Binding the DUF5615 domain-containing protein posed a problem of mixed chemistry. The site was largely helical, with aliphatic side chains interspersed among serine, histidine, lysine and glutamate, so a binder had to cover a hydrophobic surface while accommodating the polar groups within it. The starting design was a helical minibinder of 70 residues. All structures and binding outcomes described here were computed rather than measured.

Target sequence: MKLLIDENISPIVTEHLRSLGYDVKSIRECCKGYDDEKVVEIALHEERTIITYDLDFGDLYRNFGVSSIILRLRTRNPAIAVKYLVSYLLIMKEHQIDMKGKLAVVTEGKIRTIG

Starting binder sequence: GSLSDLEKALLFFQRFLDEVMENDESDEEDERRFEEVLREIRERYGPQSEEVIRTMRSLFRLVVAEKRRR

The predicted pose of the binder on its target:
Amino acid sequence: MKLLIDENISPIVTEHLRSLGYDVKSIRECCKGYDDEKVVEIALHEERTIITYDLDFGDLYRNFGVSSIILRLRTRNPAIAVKYLVSYLLIMKEHQIDMKGKLAVVTEGKIRTIG
Amino acid sequence: GSLSDLEKALLFFQRFLDEVMENDESDEEDERRFEEVLREIRERYGPQSEEVIRTMRSLFRLVVAEKRRR
């Protein structure tokens, strides 16, 4: 699974995911100041799943079909973000779920919340 | 559907990490508890892949580091 990390997510998350062997591209590293439409364009072109705190990506998913995981957490503590995100990614791998064209909303107290 | 063994293991582990973040225990005590939690997961939910175990250890170390920043 190839990931695209939105600019407002801590570099600690990017570094940790890479240390676990994920293919991660970071907007903060390549593309500071890109608007959401440019981020979506990268994600679609490179077949990456967007990781973001921004609920507006729900609309972008509906409009463009971009694969997205929205972290809907009560804190932006990077350890908590990684804890929930990585748990979700492991469960997806176990179930052989392809994120292509899917939207996930990850919340505290649940490993996965997806329709 | 019912939760898989992996899902149960991850939920159990997440509760442990929440406890680590909230407690005032030493790093040595948290590490002892981590090893106990891994044994409990194996006993309750069966052996987990090396990838899952490596991930759990990595998450534990991250949580301990973040706890020390508080």

In the starting model, binder helix 1 ran along the target from K83 to E94, while helix 3 reached target H16, A79, V82, K83, L90 and K93. Each variant was built from the best design so far and compared with it. Below, target residues are identified as such, and all others belong to the binder.

## Variant 1: L17Q

With L17Q introduced, predicted affinity for the target fell. Leucine on helix 1 had rested against target K83, and glutamine kept that contact. A polar amide was probably a poorer partner for the lysine's hydrocarbon stem, and the starting design was retained.

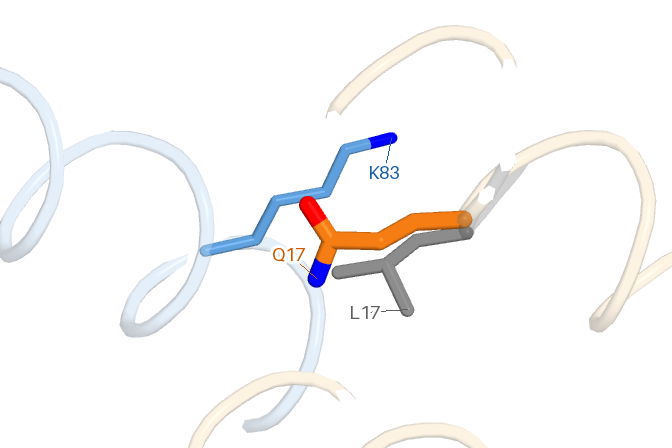
L17Q beside target K83, with the old side chain gray, the new one orange and target residues blue. Dashes in these pictures mark polar contacts in a single prediction; a bond that most other predictions lack is treated as absent in the text.

## Variant 2: S4K/L6Y

Where S4K/L6Y was made, modelled affinity dropped sharply. Loop residue S4 had hydrogen-bonded to target E94, and L6 on helix 1 had lain against target L90 and E94. The variant could not be placed reliably on the target, so no contacts were available to explain the loss. Both swaps were discarded.

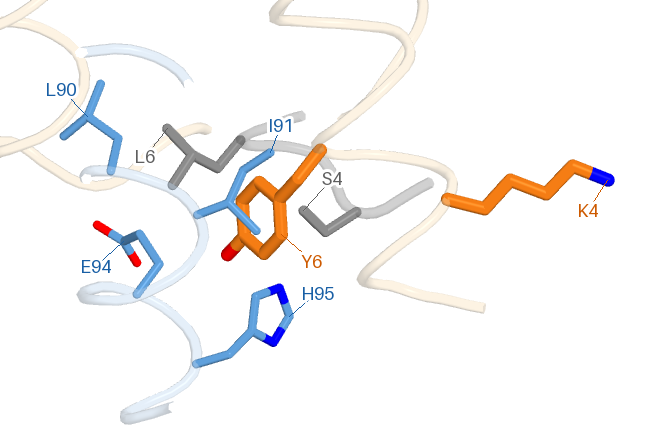
S4K/L6Y near target L90, I91, E94 and H95.

## Variant 3: L6I/L10F

In the L6I/L10F variant, predicted recognition of the target was far poorer. On helix 1, I6 kept target E94 but lost target L90, while F10 met the same target residues as leucine had: S87, L90 and I91. Either β-branching or aromatic bulk may have disturbed the fit, and neither swap was kept.

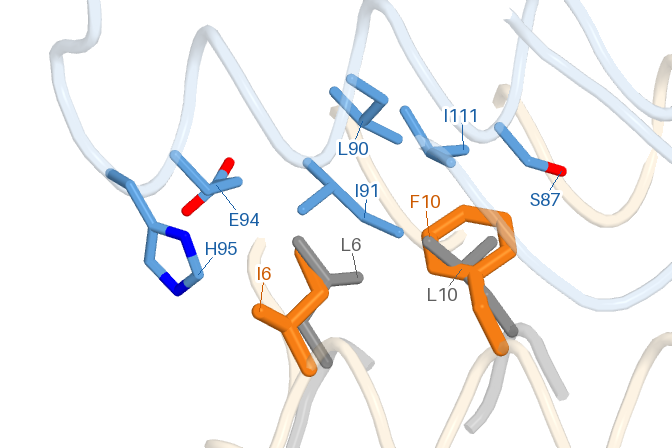
L6I/L10F with target S87, L90, I91 and E94.

## Variant 4: L10Q/E66R

For this binder, L10Q/E66R was predicted to hinder binding severely, and it was rejected. No dependable binding geometry emerged. L10Q put an amide where leucine had covered target L90 and I91, and E66R reversed a helix 3 charge beside target A79. Lost hydrophobic packing was a plausible cause, although the swaps were not separated.

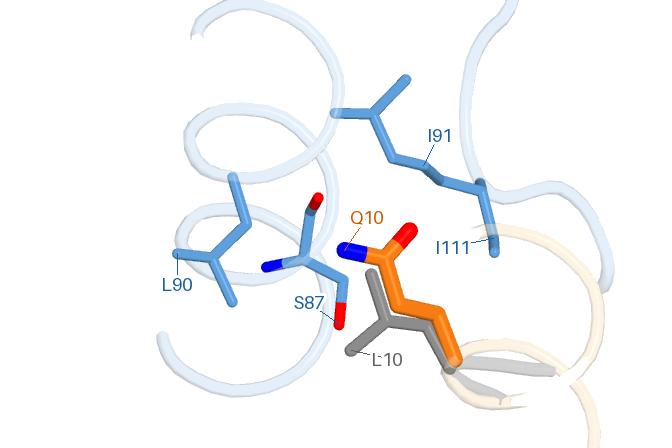
L10Q laid onto the earlier design's pose, with target S87, L90, I91 and I111.

## Variant 5: L17F/L62F

L17F/L62F was flagged for a predicted loss of affinity. F17 stayed against target K83, and F62 on helix 3 added target I12 to the leucine's contacts with target H16, A79 and V82. However, the hydrogen bonds from S58 to target H16 and from S4 to target E94 disappeared, suggesting that the rings were accommodated at a cost elsewhere. Both leucines stayed.

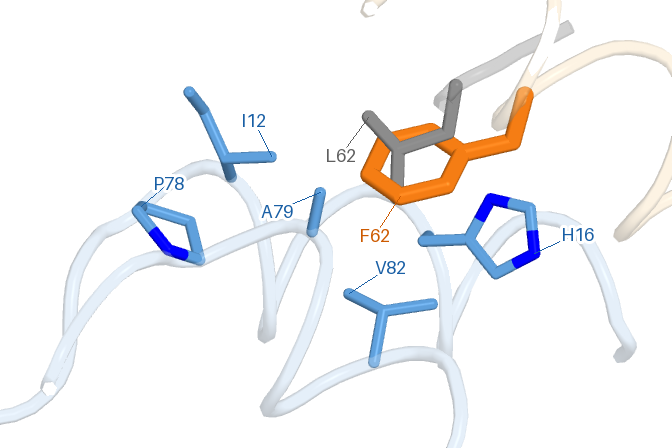
L62F among target I12, H16, P78, A79 and V82.

## Variant 6: L59M

With L59M introduced, computed affinity rose. This helix 3 position kept target K83 and exchanged target V82 for V86. Elsewhere, L6, M21 and L62 gained target I91, I80 and I12, respectively, although S4 lost its hydrogen bond. The flexible, unbranched methionine may have let the helices settle more closely, and this became the best design so far.

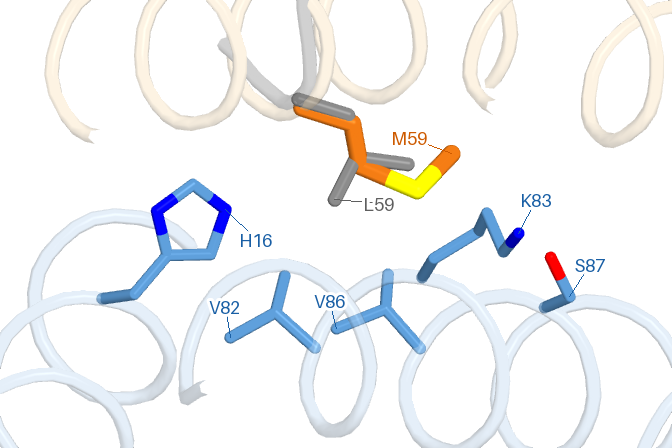
L59M near target V82, K83 and V86.

## Variant 7: L62I

Where L62I was made, predicted affinity declined. Isoleucine preserved contact with target I12, H16 and V82 but no longer reached target A79, and L6 lost target I91. Because the two isomers are similarly hydrophobic, shape was the likely cause. Leucine was retained.

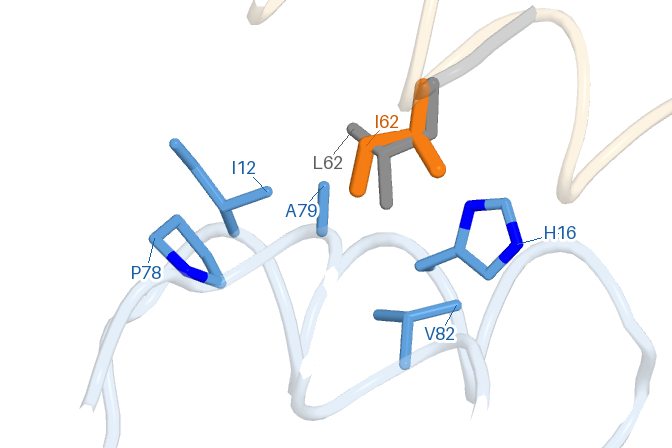
L62I with target I12, H16, A79 and V82.

## Variant 8: Q14E

In the Q14E variant, modelled recognition was much poorer, and the swap was dropped. Glutamate on helix 1 still lay against target K83 and Y84 but lost the glutamine's hydrogen bond to target S87, and it formed no salt bridge with the lysine. A carboxylate cannot donate a hydrogen bond and is costly to remove from water, either of which could explain the result.

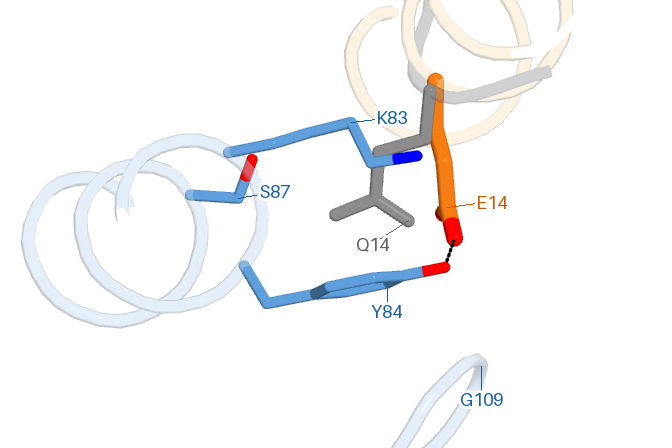
Q14E beside target K83, Y84 and S87.

## Variant 9: S4L/S58T

S4L/S58T was predicted to hinder binding greatly. Loop residue S4 had only grazed target H95, and leucine found no lasting partner. On helix 3, T58 touched target L20 in place of the serine's hydrogen bond to target H16, while nearby L62 lost target I12 and A79. The added methyl group may have unsettled this region, though S4L could also have contributed. Neither swap was kept.

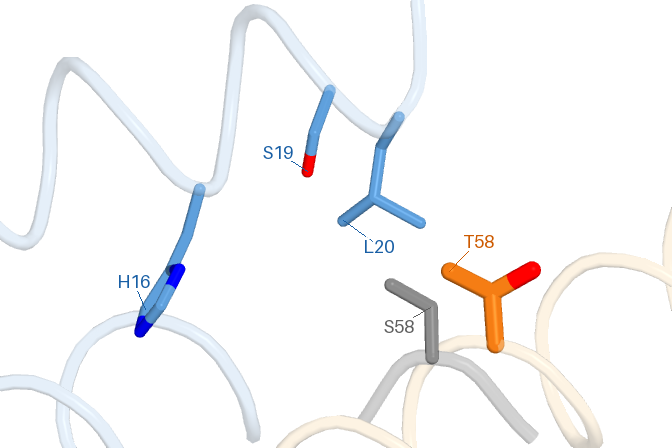
S58T near target H16, S19 and L20.

## Variant 10: G1N/Q14H

G1N/Q14H registered a predicted gain in affinity. The terminal glycine had made no stable contact, and asparagine merely brushed target R112. H14 preserved the glutamine's packing against target K83 and Y84 and its hydrogen bond to target S87, and added another to the backbone of target K83. That bond offered a plausible explanation, although neither swap was tested alone. Both were carried forward alongside L59M.

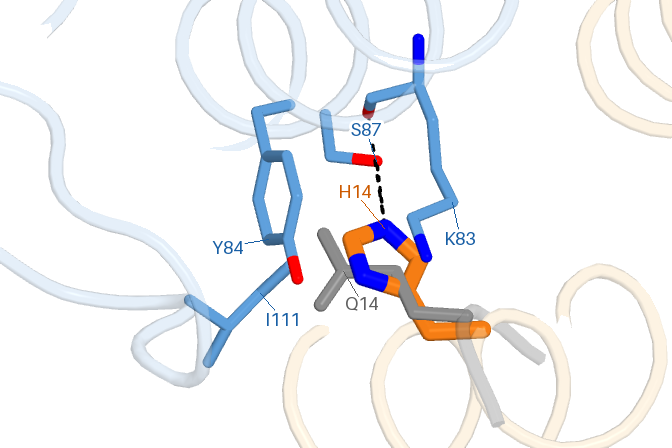
Q14H with target K83, Y84, S87 and I111.

## Variant 11: H14F

With H14F introduced, predicted affinity fell steeply. Phenylalanine lay against target K83, Y84 and S87 but could form neither of the histidine's hydrogen bonds, and L11 lost target I111. Together with Q14E, this suggested that the position needed a hydrogen-bond donor as well as bulk. Histidine stayed.

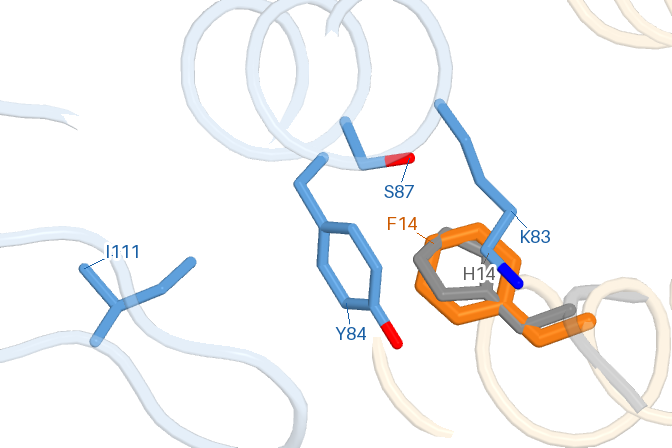
H14F beside target K83, Y84, S87 and I111.

## Variant 12: L62M/E66K

Where L62M/E66K was made, computed affinity decreased. M62 kept target H16, A79 and V82 but lost target I12, while K66 only skimmed target N77 and A79, the latter of which glutamate had packed against. Looser contact at this end of helix 3 may have been responsible, and the pair was set aside.

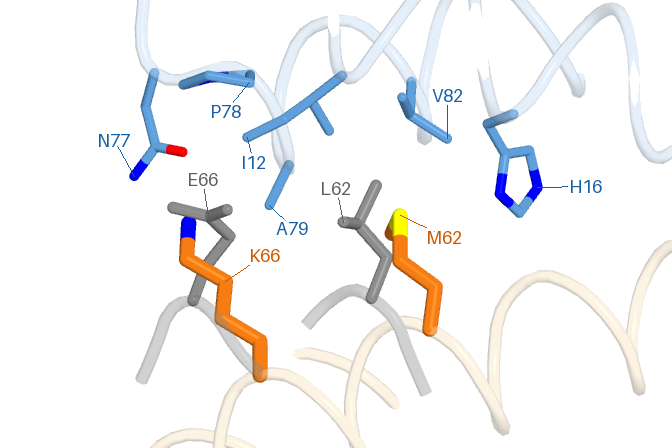
L62M/E66K near target I12, H16, N77, A79 and V82.

## Variant 13: L62Y

In the L62Y variant, predicted recognition was poorer. Tyrosine retained all of the leucine's partners, but M21 lost target I80 and E66 lost target A79, while contacts formed farther away at target L90 and E94. The larger side chain may have shifted the binder, and leucine was again retained.

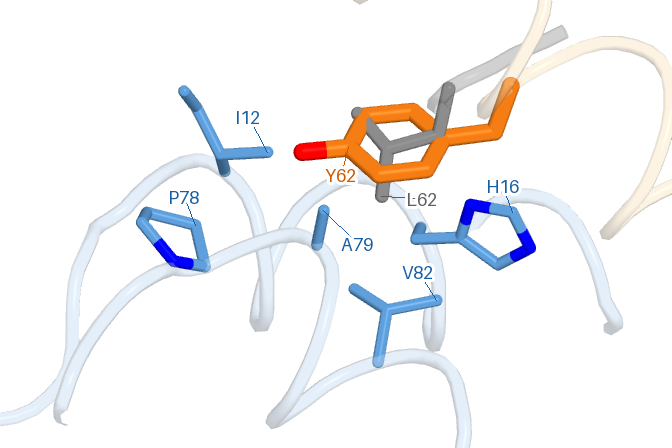
L62Y among target I12, H16, P78, A79 and V82.

## Variant 14: L3I/L10M

For this binder, L3I/L10M was expected to hinder binding substantially. Loop position 3 went from a glancing contact with target R112 to packing against target H95. M10 kept target S87 and reached target L90, but gave up target I91 and I111. Losing these isoleucines may have mattered, although the loop swap could not be excluded as a cause. Both swaps were rejected.

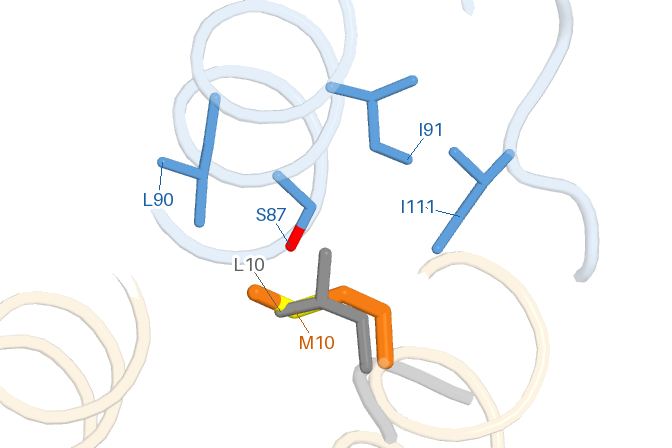
L10M with target S87, L90, I91 and I111.

## Variant 15: E7Y/M21Y

E7Y/M21Y was flagged for a modelled loss of affinity and was not adopted. On helix 1, E7 had touched target I91, hydrogen-bonded to target H95 and formed a salt bridge with target R112. Tyrosine replaced these with a hydrogen bond to the backbone of target G109. Y21 scarcely reached target N77, whereas methionine had rested on target I80. Either exchange could have been costly.

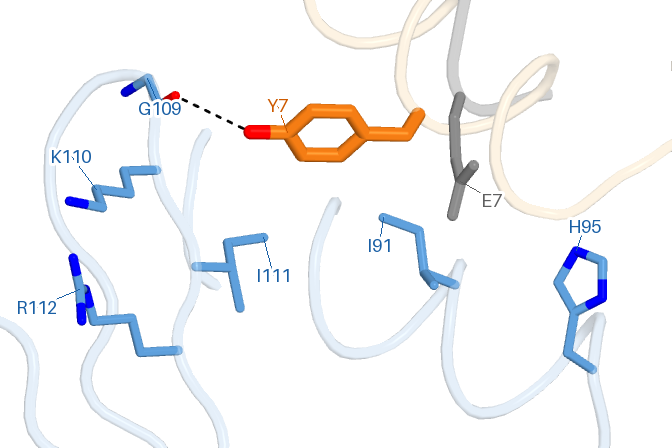
E7Y near target I91, H95, G109 and R112.

## Variant 16: E51R/M59G

With E51R/M59G introduced, predicted affinity fell heavily, and no reliable complex was obtained. On helix 3, E51 had formed a salt bridge with target K93, which arginine would be expected to repel. Glycine removed the side chain lying against target K83 and also tends to destabilize helices. These possible causes could not be distinguished, and both swaps were discarded.

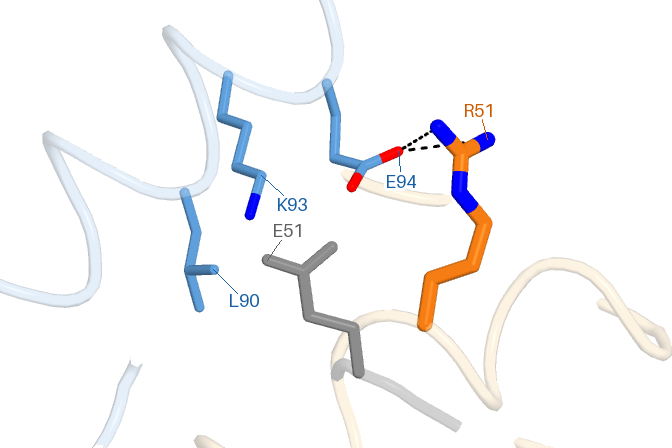
E51R beside target L90, K93 and E94.

## Variant 17: L6M/E7D

Where L6M/E7D was made, modelled affinity declined. M6 added target I91 to the leucine's contacts with target L90 and E94. The shorter D7 still hydrogen-bonded to target H95 but lost target I91 and the salt bridge to target R112. Reduced reach may have outweighed the added packing, and the pair was not kept.

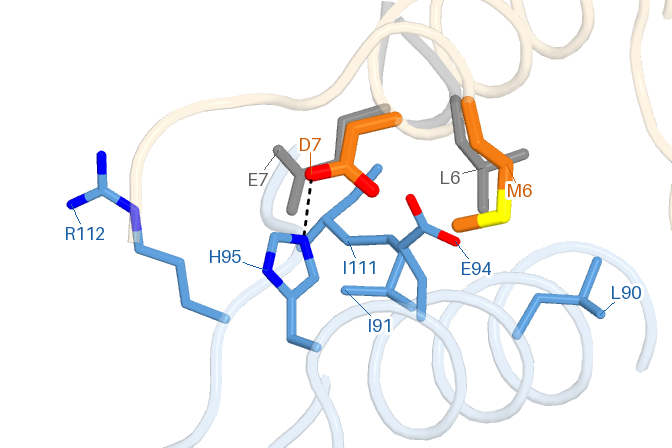
L6M/E7D with target L90, I91, E94, H95 and R112.

## Variant 18: V63F

In the V63F variant, predicted recognition was better. Valine on helix 3 had hardly reached target A79, whereas phenylalanine extended across target A79, I80 and K83. The ring apparently covered enough nonpolar surface to outweigh the loss of M21 from target I80 and of L62 from target I12. The swap was carried forward.

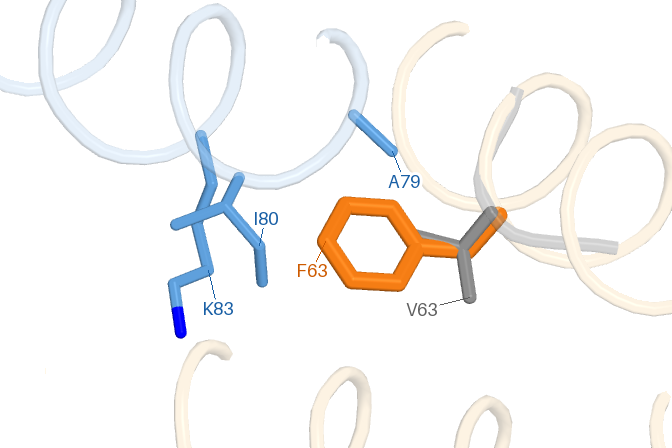
V63F beside target A79, I80 and K83.

## Variant 19: R44E/E50A

For this binder, R44E/E50A was predicted to be roughly neutral for binding. Neither position 44 on helix 2 nor position 50 on helix 3 engaged the target consistently, before or after the swaps, which probably explained the tolerance. L3 gained contact with target R112 without evident benefit, and the best design so far was unchanged.

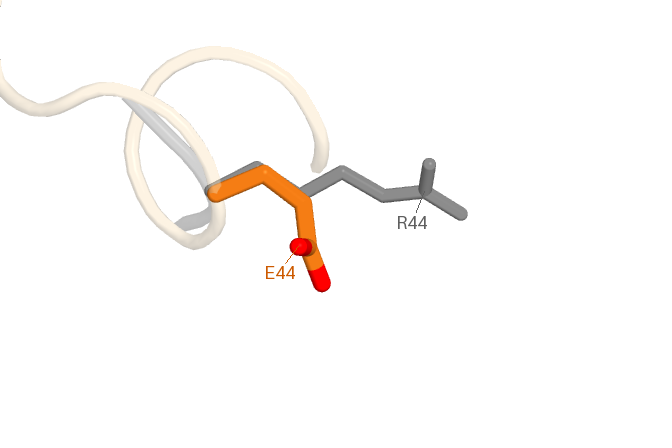
R44E, with no target residue close enough to be drawn.

## The resulting design

The best design overall combined G1N/Q14H/L59M/V63F. Its predicted binding was far better than that of the starting design, and its interface was modelled with confidence.

Final binder sequence: NSLSDLEKALLFFHRFLDEVMENDESDEEDERRFEEVLREIRERYGPQSEEVIRTMRSMFRLFVAEKRRR

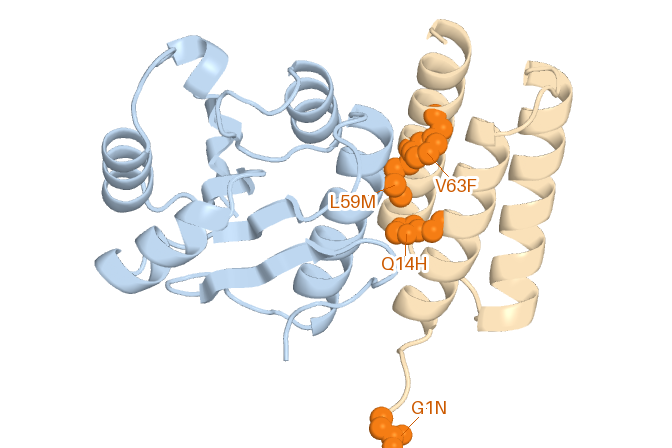
The final complex, with the target pale blue, the binder pale orange and side chains that differ from the start as orange spheres.

The predictions favored a binder that surrounded target K83, with H14, L17, M59 and F63 packed against it and D18 pairing with its charge. Position 14 did best with a side chain able to donate a hydrogen bond near target S87, and glutamate or phenylalanine there was heavily penalized. Flexible methionine was preferred to leucine at 59, and an aromatic ring to valine at 63.

On either side, the models favored leucine at 6 and 10, facing the target stretch from S87 to E94, and at 62, facing target H16, A79 and V82. The evidence was firmest at 62, because 6 and 10 were changed only in paired swaps. With the same caveat, the predictions supported keeping serine at 58 for target H16, glutamate at 51 for target K93, and glutamate at 7, although its salt bridge was absent from the final model. They disfavored polar replacements for interface leucines, the loss of polar pairings at 14, 51 and 58, and rings at positions that leucine already filled. Added bulk was most clearly favored where a small side chain had fallen short of a nonpolar patch.